# Fitting a helical minibinder to a DUF4387 protein

A methionine sat on one strand of our site, its greasy, flexible side chain in the company of charged residues and small alanines. It belonged to the target, a DUF4387 domain-containing protein, and facing it was a minibinder of 75 residues.

The target sequence: MTTISELCSLVRSKNAGPFVLTFDLMFTNEDNYARVRRTQPLTRSILAQLYKQKEEDIVLVYHDAARAIKASFPRPVYQGELADSDCYGGQQYVPLLSIQVPE

The starting binder: SNPAVELLLLLFDFFEEGGPADDLRRGLEEFKEEVAGDPKMVALVDRLIRKVDEISSMEELEEELFKAVHKFIDQ

Nothing was measured in a lab: the structures were predicted, and every effect was judged from the computed interface.

At the outset, the binder presented two helices. On helix 1, Leu9 lay against the target's Leu10 and that methionine, Met26, while Phe12 nestled among target Asp24, His63, Ala66, Ala68 and Lys70. Binder Asp13 formed salt bridges with target Arg12 and Lys14, as did binder Glu16 with Lys70.

On helix 4, Glu62, Phe66, His70, Ile73 and Asp74 lined up along the target's His63, Ala65, Ala66, Arg67 and Thr28. Each candidate was built on the current lead, initially this design, and compared with it.

## 1. Glutamine at position 70

We began with His70→Gln, which came out behind in the prediction. The binder's histidine had rested against target Arg67 and hydrogen-bonded to the backbone of Ala66. Glutamine kept both contacts and added a hydrogen bond to Arg67. On contacts alone we might have expected a gain, so perhaps the flat ring offered something that a flexible amide could not.

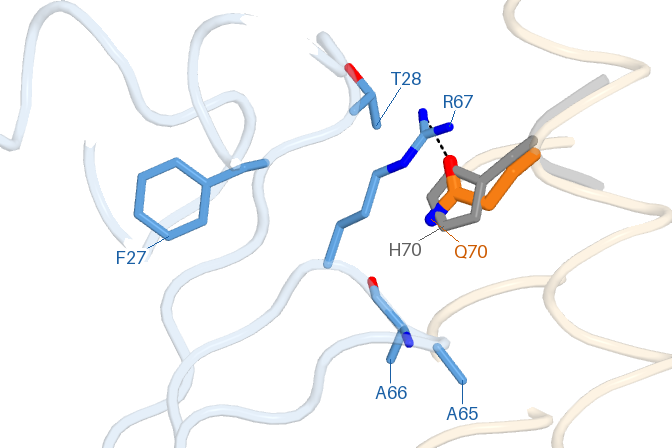
His70→Gln near target Ala65, Ala66 and Arg67, with the old side chain in gray, the new one in orange and target residues in blue. Here and below, any dashes link polar atoms that lie close in one sampled model; the discussion ignores those that don't recur across predictions.

## 2. Positions 9, 66, 73 and 74

With Leu9→Trp, Phe66→Leu, Ile73→Asn and Asp74→Tyr together, computed binding went down sharply. The binder could no longer be placed reliably, leaving no new contacts to read. Tryptophan may have crowded target Leu10 and Met26, and tyrosine lacked the charge for the salt bridge to Arg67, but no single replacement could be blamed.

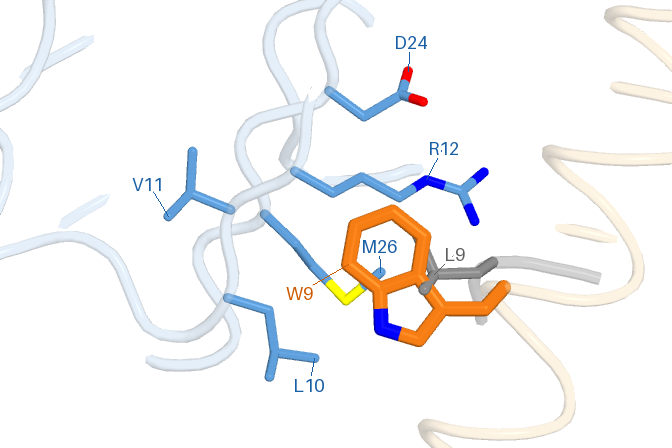
Leu9→Trp beside target Leu10, Arg12, Asp24 and Met26.

## 3. Phenylalanine at position 8

Leu8→Phe, on its own, brought a large predicted loss. This helix 1 leucine had only grazed target Met26 and Thr28, yet with phenylalanine the whole docking became uncertain. Such light contacts hardly explained the effect, though a rigid ring may not have fitted the available space.

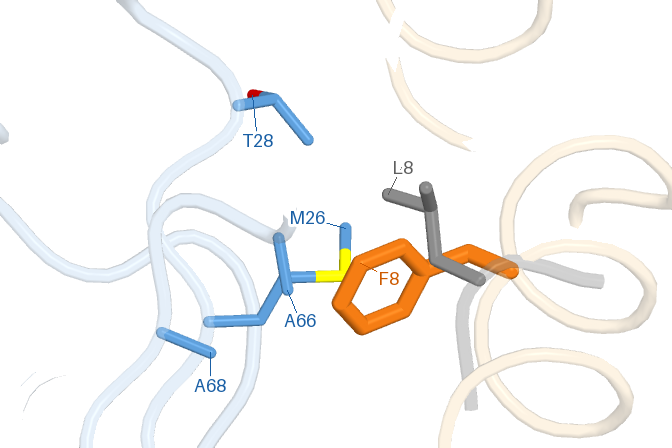
Leu8→Phe with target Met26, Thr28, Ala66 and Ala68.

## 4. Along helix 1

This candidate combined Leu8→Asp, Leu9→Met, Phe12→Glu and Asp13→Trp, and the modelled interface deteriorated badly. No dependable arrangement emerged. In the old one, binder Phe12 had touched target Asp24, so a glutamate there would plausibly have set acid against acid. Tryptophan also removed the charge that had paired with target Arg12 and Lys14.

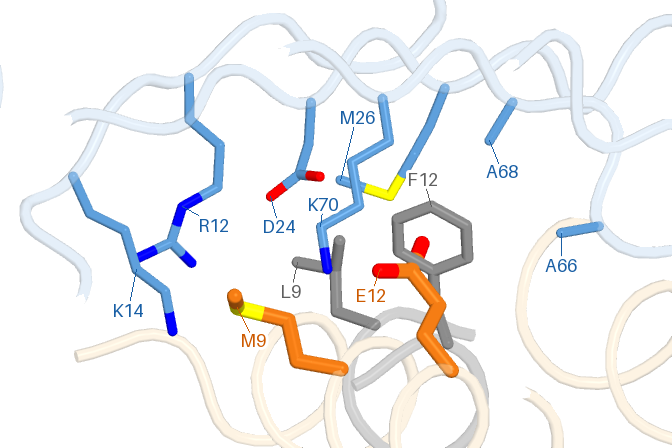
Phe12→Glu and Leu9→Met near target Arg12, Asp24, Met26 and Lys70.

## 5. Arginine at position 70

His70→Arg was expected to reduce affinity. The arginine still leaned on target Arg67, while the backbone hydrogen bond moved from target Ala66 to Ala65. But it brought its own positive charge close to that of Arg67. Repulsion was a likely cost, and like glutamine, it had given up the ring.

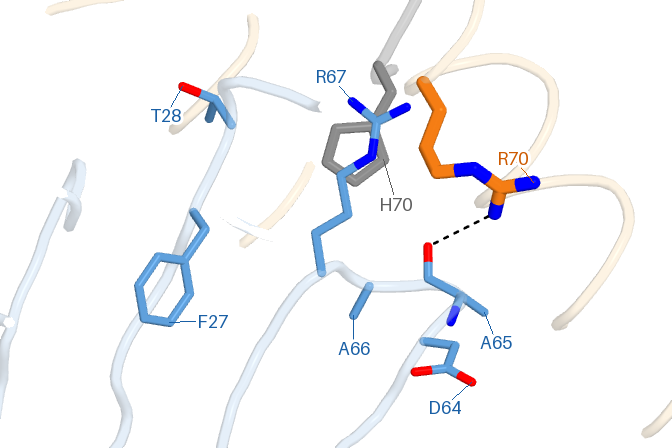
His70→Arg alongside target Ala65, Ala66 and Arg67.

## 6. Isoleucine at position 66

Phe66→Ile came out far behind in the prediction. The helix 4 phenylalanine had covered target Ala65 and Ala66, and with isoleucine the binder found no convincing position. Alanines leave a shallow surface that a broad ring can lie across. A shorter, branched side chain probably covered it poorly, hydrophobic though it was.

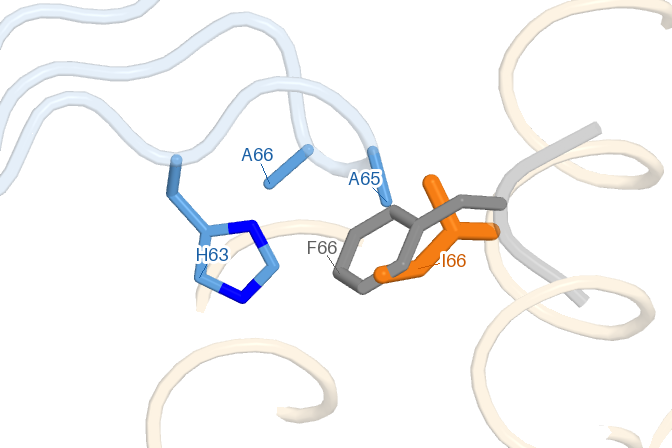
Phe66→Ile facing target His63, Ala65 and Ala66.

## 7. Positions 9, 13, 62 and 73

Next came Leu9→Tyr, Asp13→Trp, Glu62→Asn and Ile73→Tyr, and computed binding fell steeply. The complex was too uncertain to inspect. The candidate had surrendered Asp13's salt bridges, altered the hydrogen-bond partner of target His63, and added bulk where the binder had met Leu10, Met26 and Thr28. Any of these could have contributed.

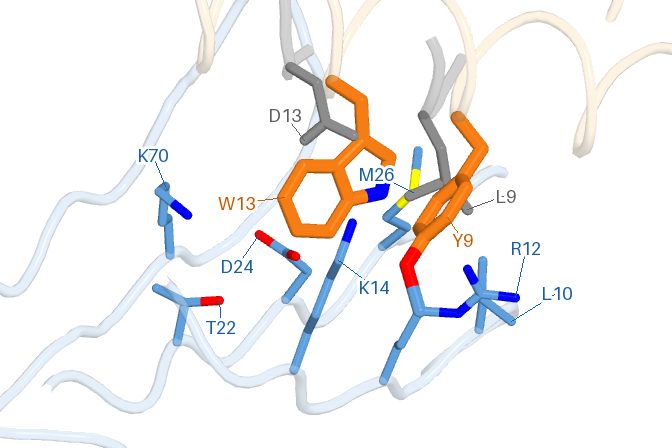
Leu9→Tyr and Asp13→Trp near target Leu10, Arg12, Lys14 and Met26.

## 8. Methionine at position 8

Leu8→Met gave a predicted loss. Methionine made fuller contact with target Met26 than leucine had, and binder His70 picked up a hydrogen bond to the backbone of target Ala65. Those contacts did not explain the result. As with glutamine at position 70, a busier interface had not meant a better prediction.

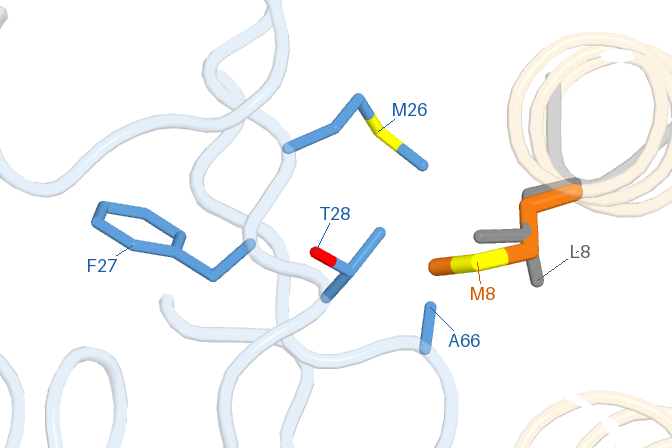
Leu8→Met next to target Met26, Phe27 and Thr28.

## 9. Positions 9, 66, 70 and 73

When Leu9→Met, Phe66→Met, His70→Trp and Ile73→Ser arrived together, the modelled interface deteriorated severely. Where the binder sat was left unresolved. Losing the ring over target Ala65 and Ala66 was a reasonable suspect, given candidate 6, so we learned little about tryptophan at position 70 itself.

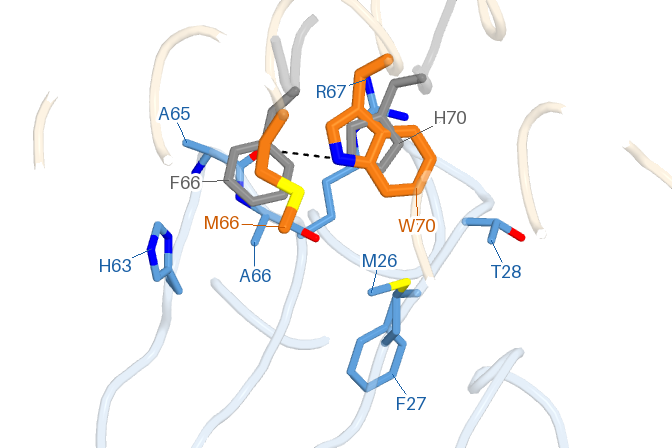
His70→Trp and Phe66→Met around target His63, Ala65, Ala66 and Arg67.

## 10. Positions 8, 12, 16 and 66

Leu8→Phe, Phe12→Asn, Glu16→Gln and Phe66→Leu were jointly expected to reduce affinity greatly. No trustworthy docking remained. The rings that had flanked target Ala66 were gone, as was the charge paired with Lys70. Since Leu8→Phe had already caused a large predicted loss alone, the cost of the others stayed unknown.

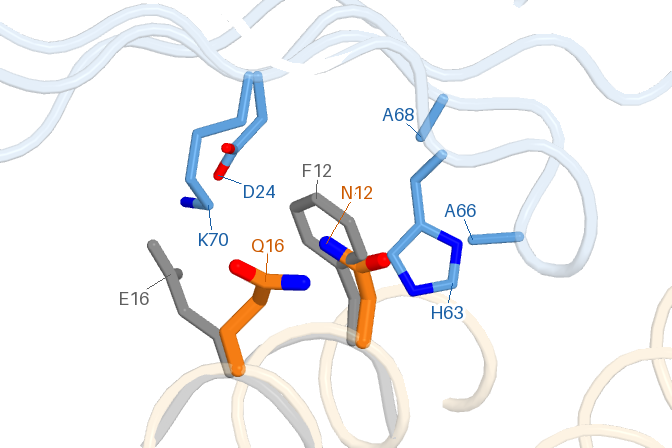
Phe12→Asn and Glu16→Gln, laid onto the earlier design's pose, near target Asp24, His63 and Lys70.

## 11. Polar residues at positions 9, 66, 70 and 74

The candidate carrying Leu9→Gln, Phe66→Gln, His70→Asp and Asp74→Thr finished far behind in the prediction. An aspartate near target Arg67 might have looked attractive, but there was no reliable complex in which to check it. Meanwhile, the existing salt bridge to Arg67 had been removed, and glutamines probably made poor partners for the target's nonpolar patches.

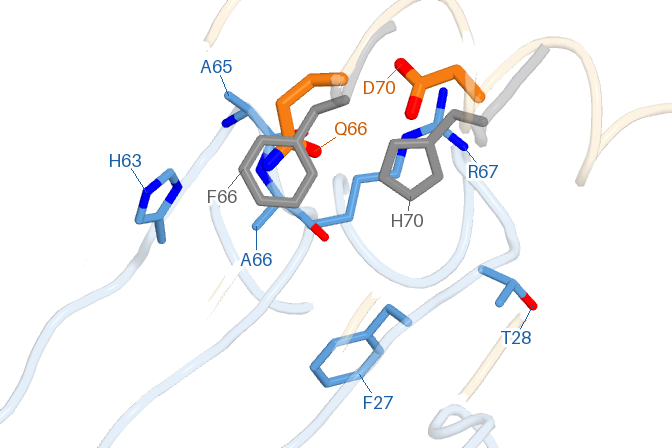
His70→Asp and Phe66→Gln, superimposed on the earlier design's pose, by target Ala65, Ala66 and Arg67.

## 12. Positions 12, 13, 16 and 66

Phe12→Ser, Asp13→Trp, Glu16→Gln and Phe66→Val produced a heavy predicted loss. The binder's placement was again doubtful. Large rings had become small side chains, and the acids facing target Arg12, Lys14 and Lys70 had become neutral, so packing and charge pairing probably suffered together. The starting design remained the current lead.

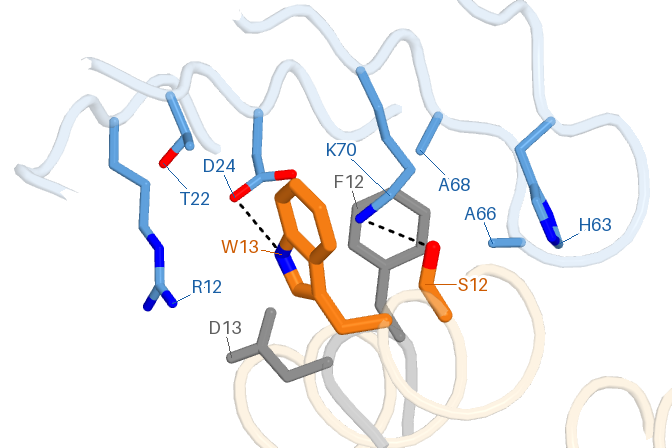
Phe12→Ser and Asp13→Trp among target Arg12, Asp24, Ala68 and Lys70.

## 13. Phenylalanine at position 70

With His70→Phe, computed binding went up. Phenylalanine gave up the hydrogen bond to the backbone of target Ala66 and instead lay against Ala66 and Arg67. An arginine offers a run of methylene groups and a flat tip, both good surfaces for an aromatic ring.

Glutamine and arginine at this binder position had each kept a backbone hydrogen bond and still fallen behind. Together, these results suggested that ring packing mattered more here. This candidate became the current lead, and Phe70 was carried forward.

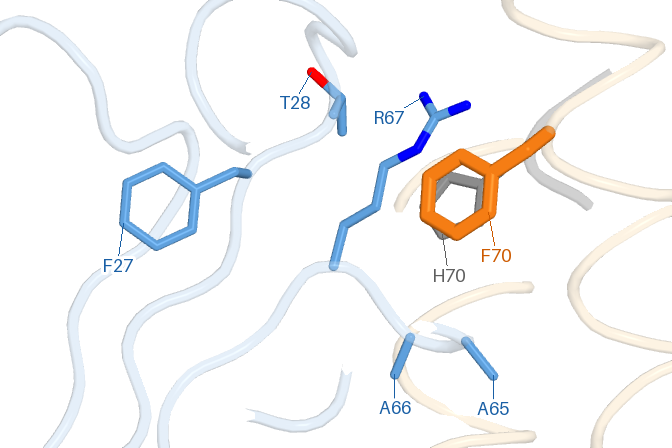
His70→Phe with target Thr28, Ala66 and Arg67.

## 14. Alanine at position 8

Leu8→Ala came out behind the current lead in the prediction. Alanine still brushed target Met26 but no longer reached Thr28, although binder Phe70 now settled against that threonine. Phenylalanine, methionine and alanine had each done worse than leucine when tried singly, hinting that its shape suited this spot, perhaps by supporting the binder's own fold.

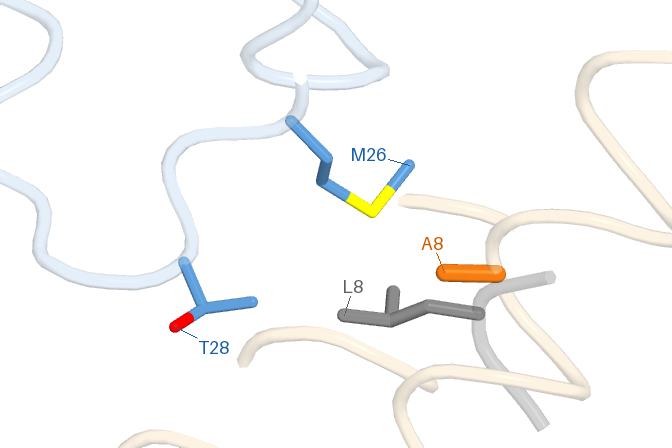
Leu8→Ala opposite target Met26 and Thr28.

## 15. Positions 5, 8, 9 and 22

Val5→Asp, Leu8→Ala, Leu9→Phe and Asp22→Ala went in together, and the modelled interface improved. On helix 1, valine had scarcely reached target Thr28, whereas aspartate pressed against it and formed a hydrogen bond. Binder Phe9 kept leucine's contacts with target Leu10 and Met26 and extended to Ser9.

Binder Ala8 only skimmed Met26 and Thr28, and position 22, on helix 2, made no lasting target contact before or after. Binder Phe70 again gained packing against Thr28.

The new hydrogen bond and the broader ring were plausible sources of the gain, but neither was tested alone. Leu8→Ala had been a predicted loss by itself and may simply have come along for the ride. All four replacements passed into the current lead.

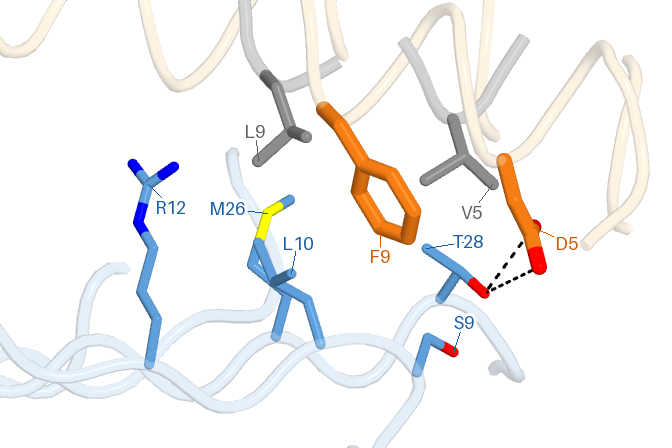
Leu9→Phe and Val5→Asp across from target Ser9, Leu10, Met26 and Thr28.

## 16. Positions 8, 12, 66 and 70

Ala8→Val, Phe12→Val, Phe66→Met and Phe70→Ile sent computed binding far down. In the current lead, these phenylalanines had gathered around target Ala66, with Phe12 also reaching Asp24, Met26 and Ala68. Their replacements were all hydrophobic, yet no clear binding arrangement survived. That was consistent with a need for broad aromatic surfaces, although the valine at position 8 could also have played a part.

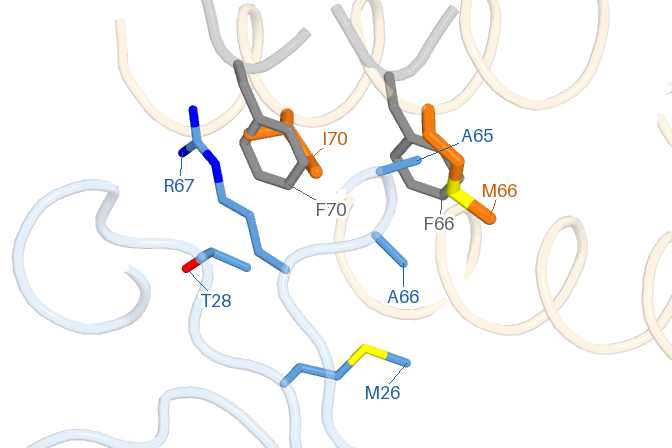
Phe70→Ile and Phe66→Met near target Thr28, Ala65, Ala66 and Arg67.

## The resulting design and what the target wanted

Candidate 15 was the best overall, far ahead of the start in the prediction. It carried Val5→Asp, Leu8→Ala, Leu9→Phe, Asp22→Ala and His70→Phe.

Its sequence: SNPADELAFLLFDFFEEGGPAADLRRGLEEFKEEVAGDPKMVALVDRLIRKVDEISSMEELEEELFKAVFKFIDQ

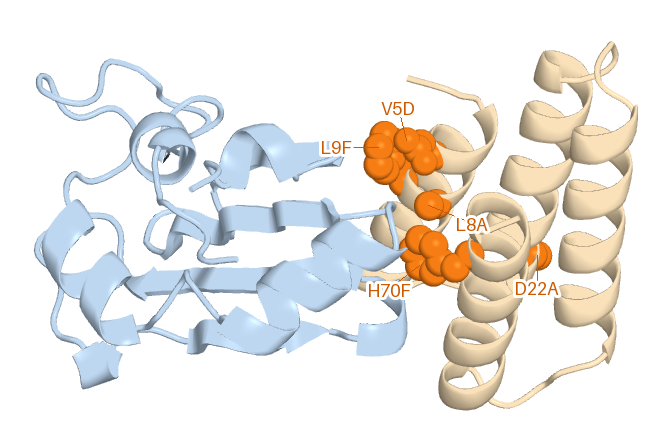
The whole final complex, with the target in pale blue, the binder in pale orange and the side chains that differ from the start as orange spheres.

The predictions favored an aromatic core. The binder's Phe9 and Phe12 lay over the target strands around Met26, while Phe66 and Phe70 covered target Ala65, Ala66 and Arg67. Single replacements supported phenylalanine at positions 66 and 70; the case at positions 9 and 12 rested on contacts and combined changes.

Around that core, the favored design placed acids beside polar or basic target residues. Asp5 hydrogen-bonded to Thr28 and Glu62 to His63, while Asp13, Glu16 and Asp74 formed salt bridges with Arg12, Lys70 and Arg67, respectively. None of these acids was tested alone, and Asp74 also sat near the like charge of target Glu30.

The predictions argued against glutamine or arginine at binder position 70, isoleucine at 66, a bulky ring at 8, and stripping out several rings or salt bridges at once. What they favored for this target was flat, nonpolar side chains over its methionine and alanines, with acidic partners around the edge.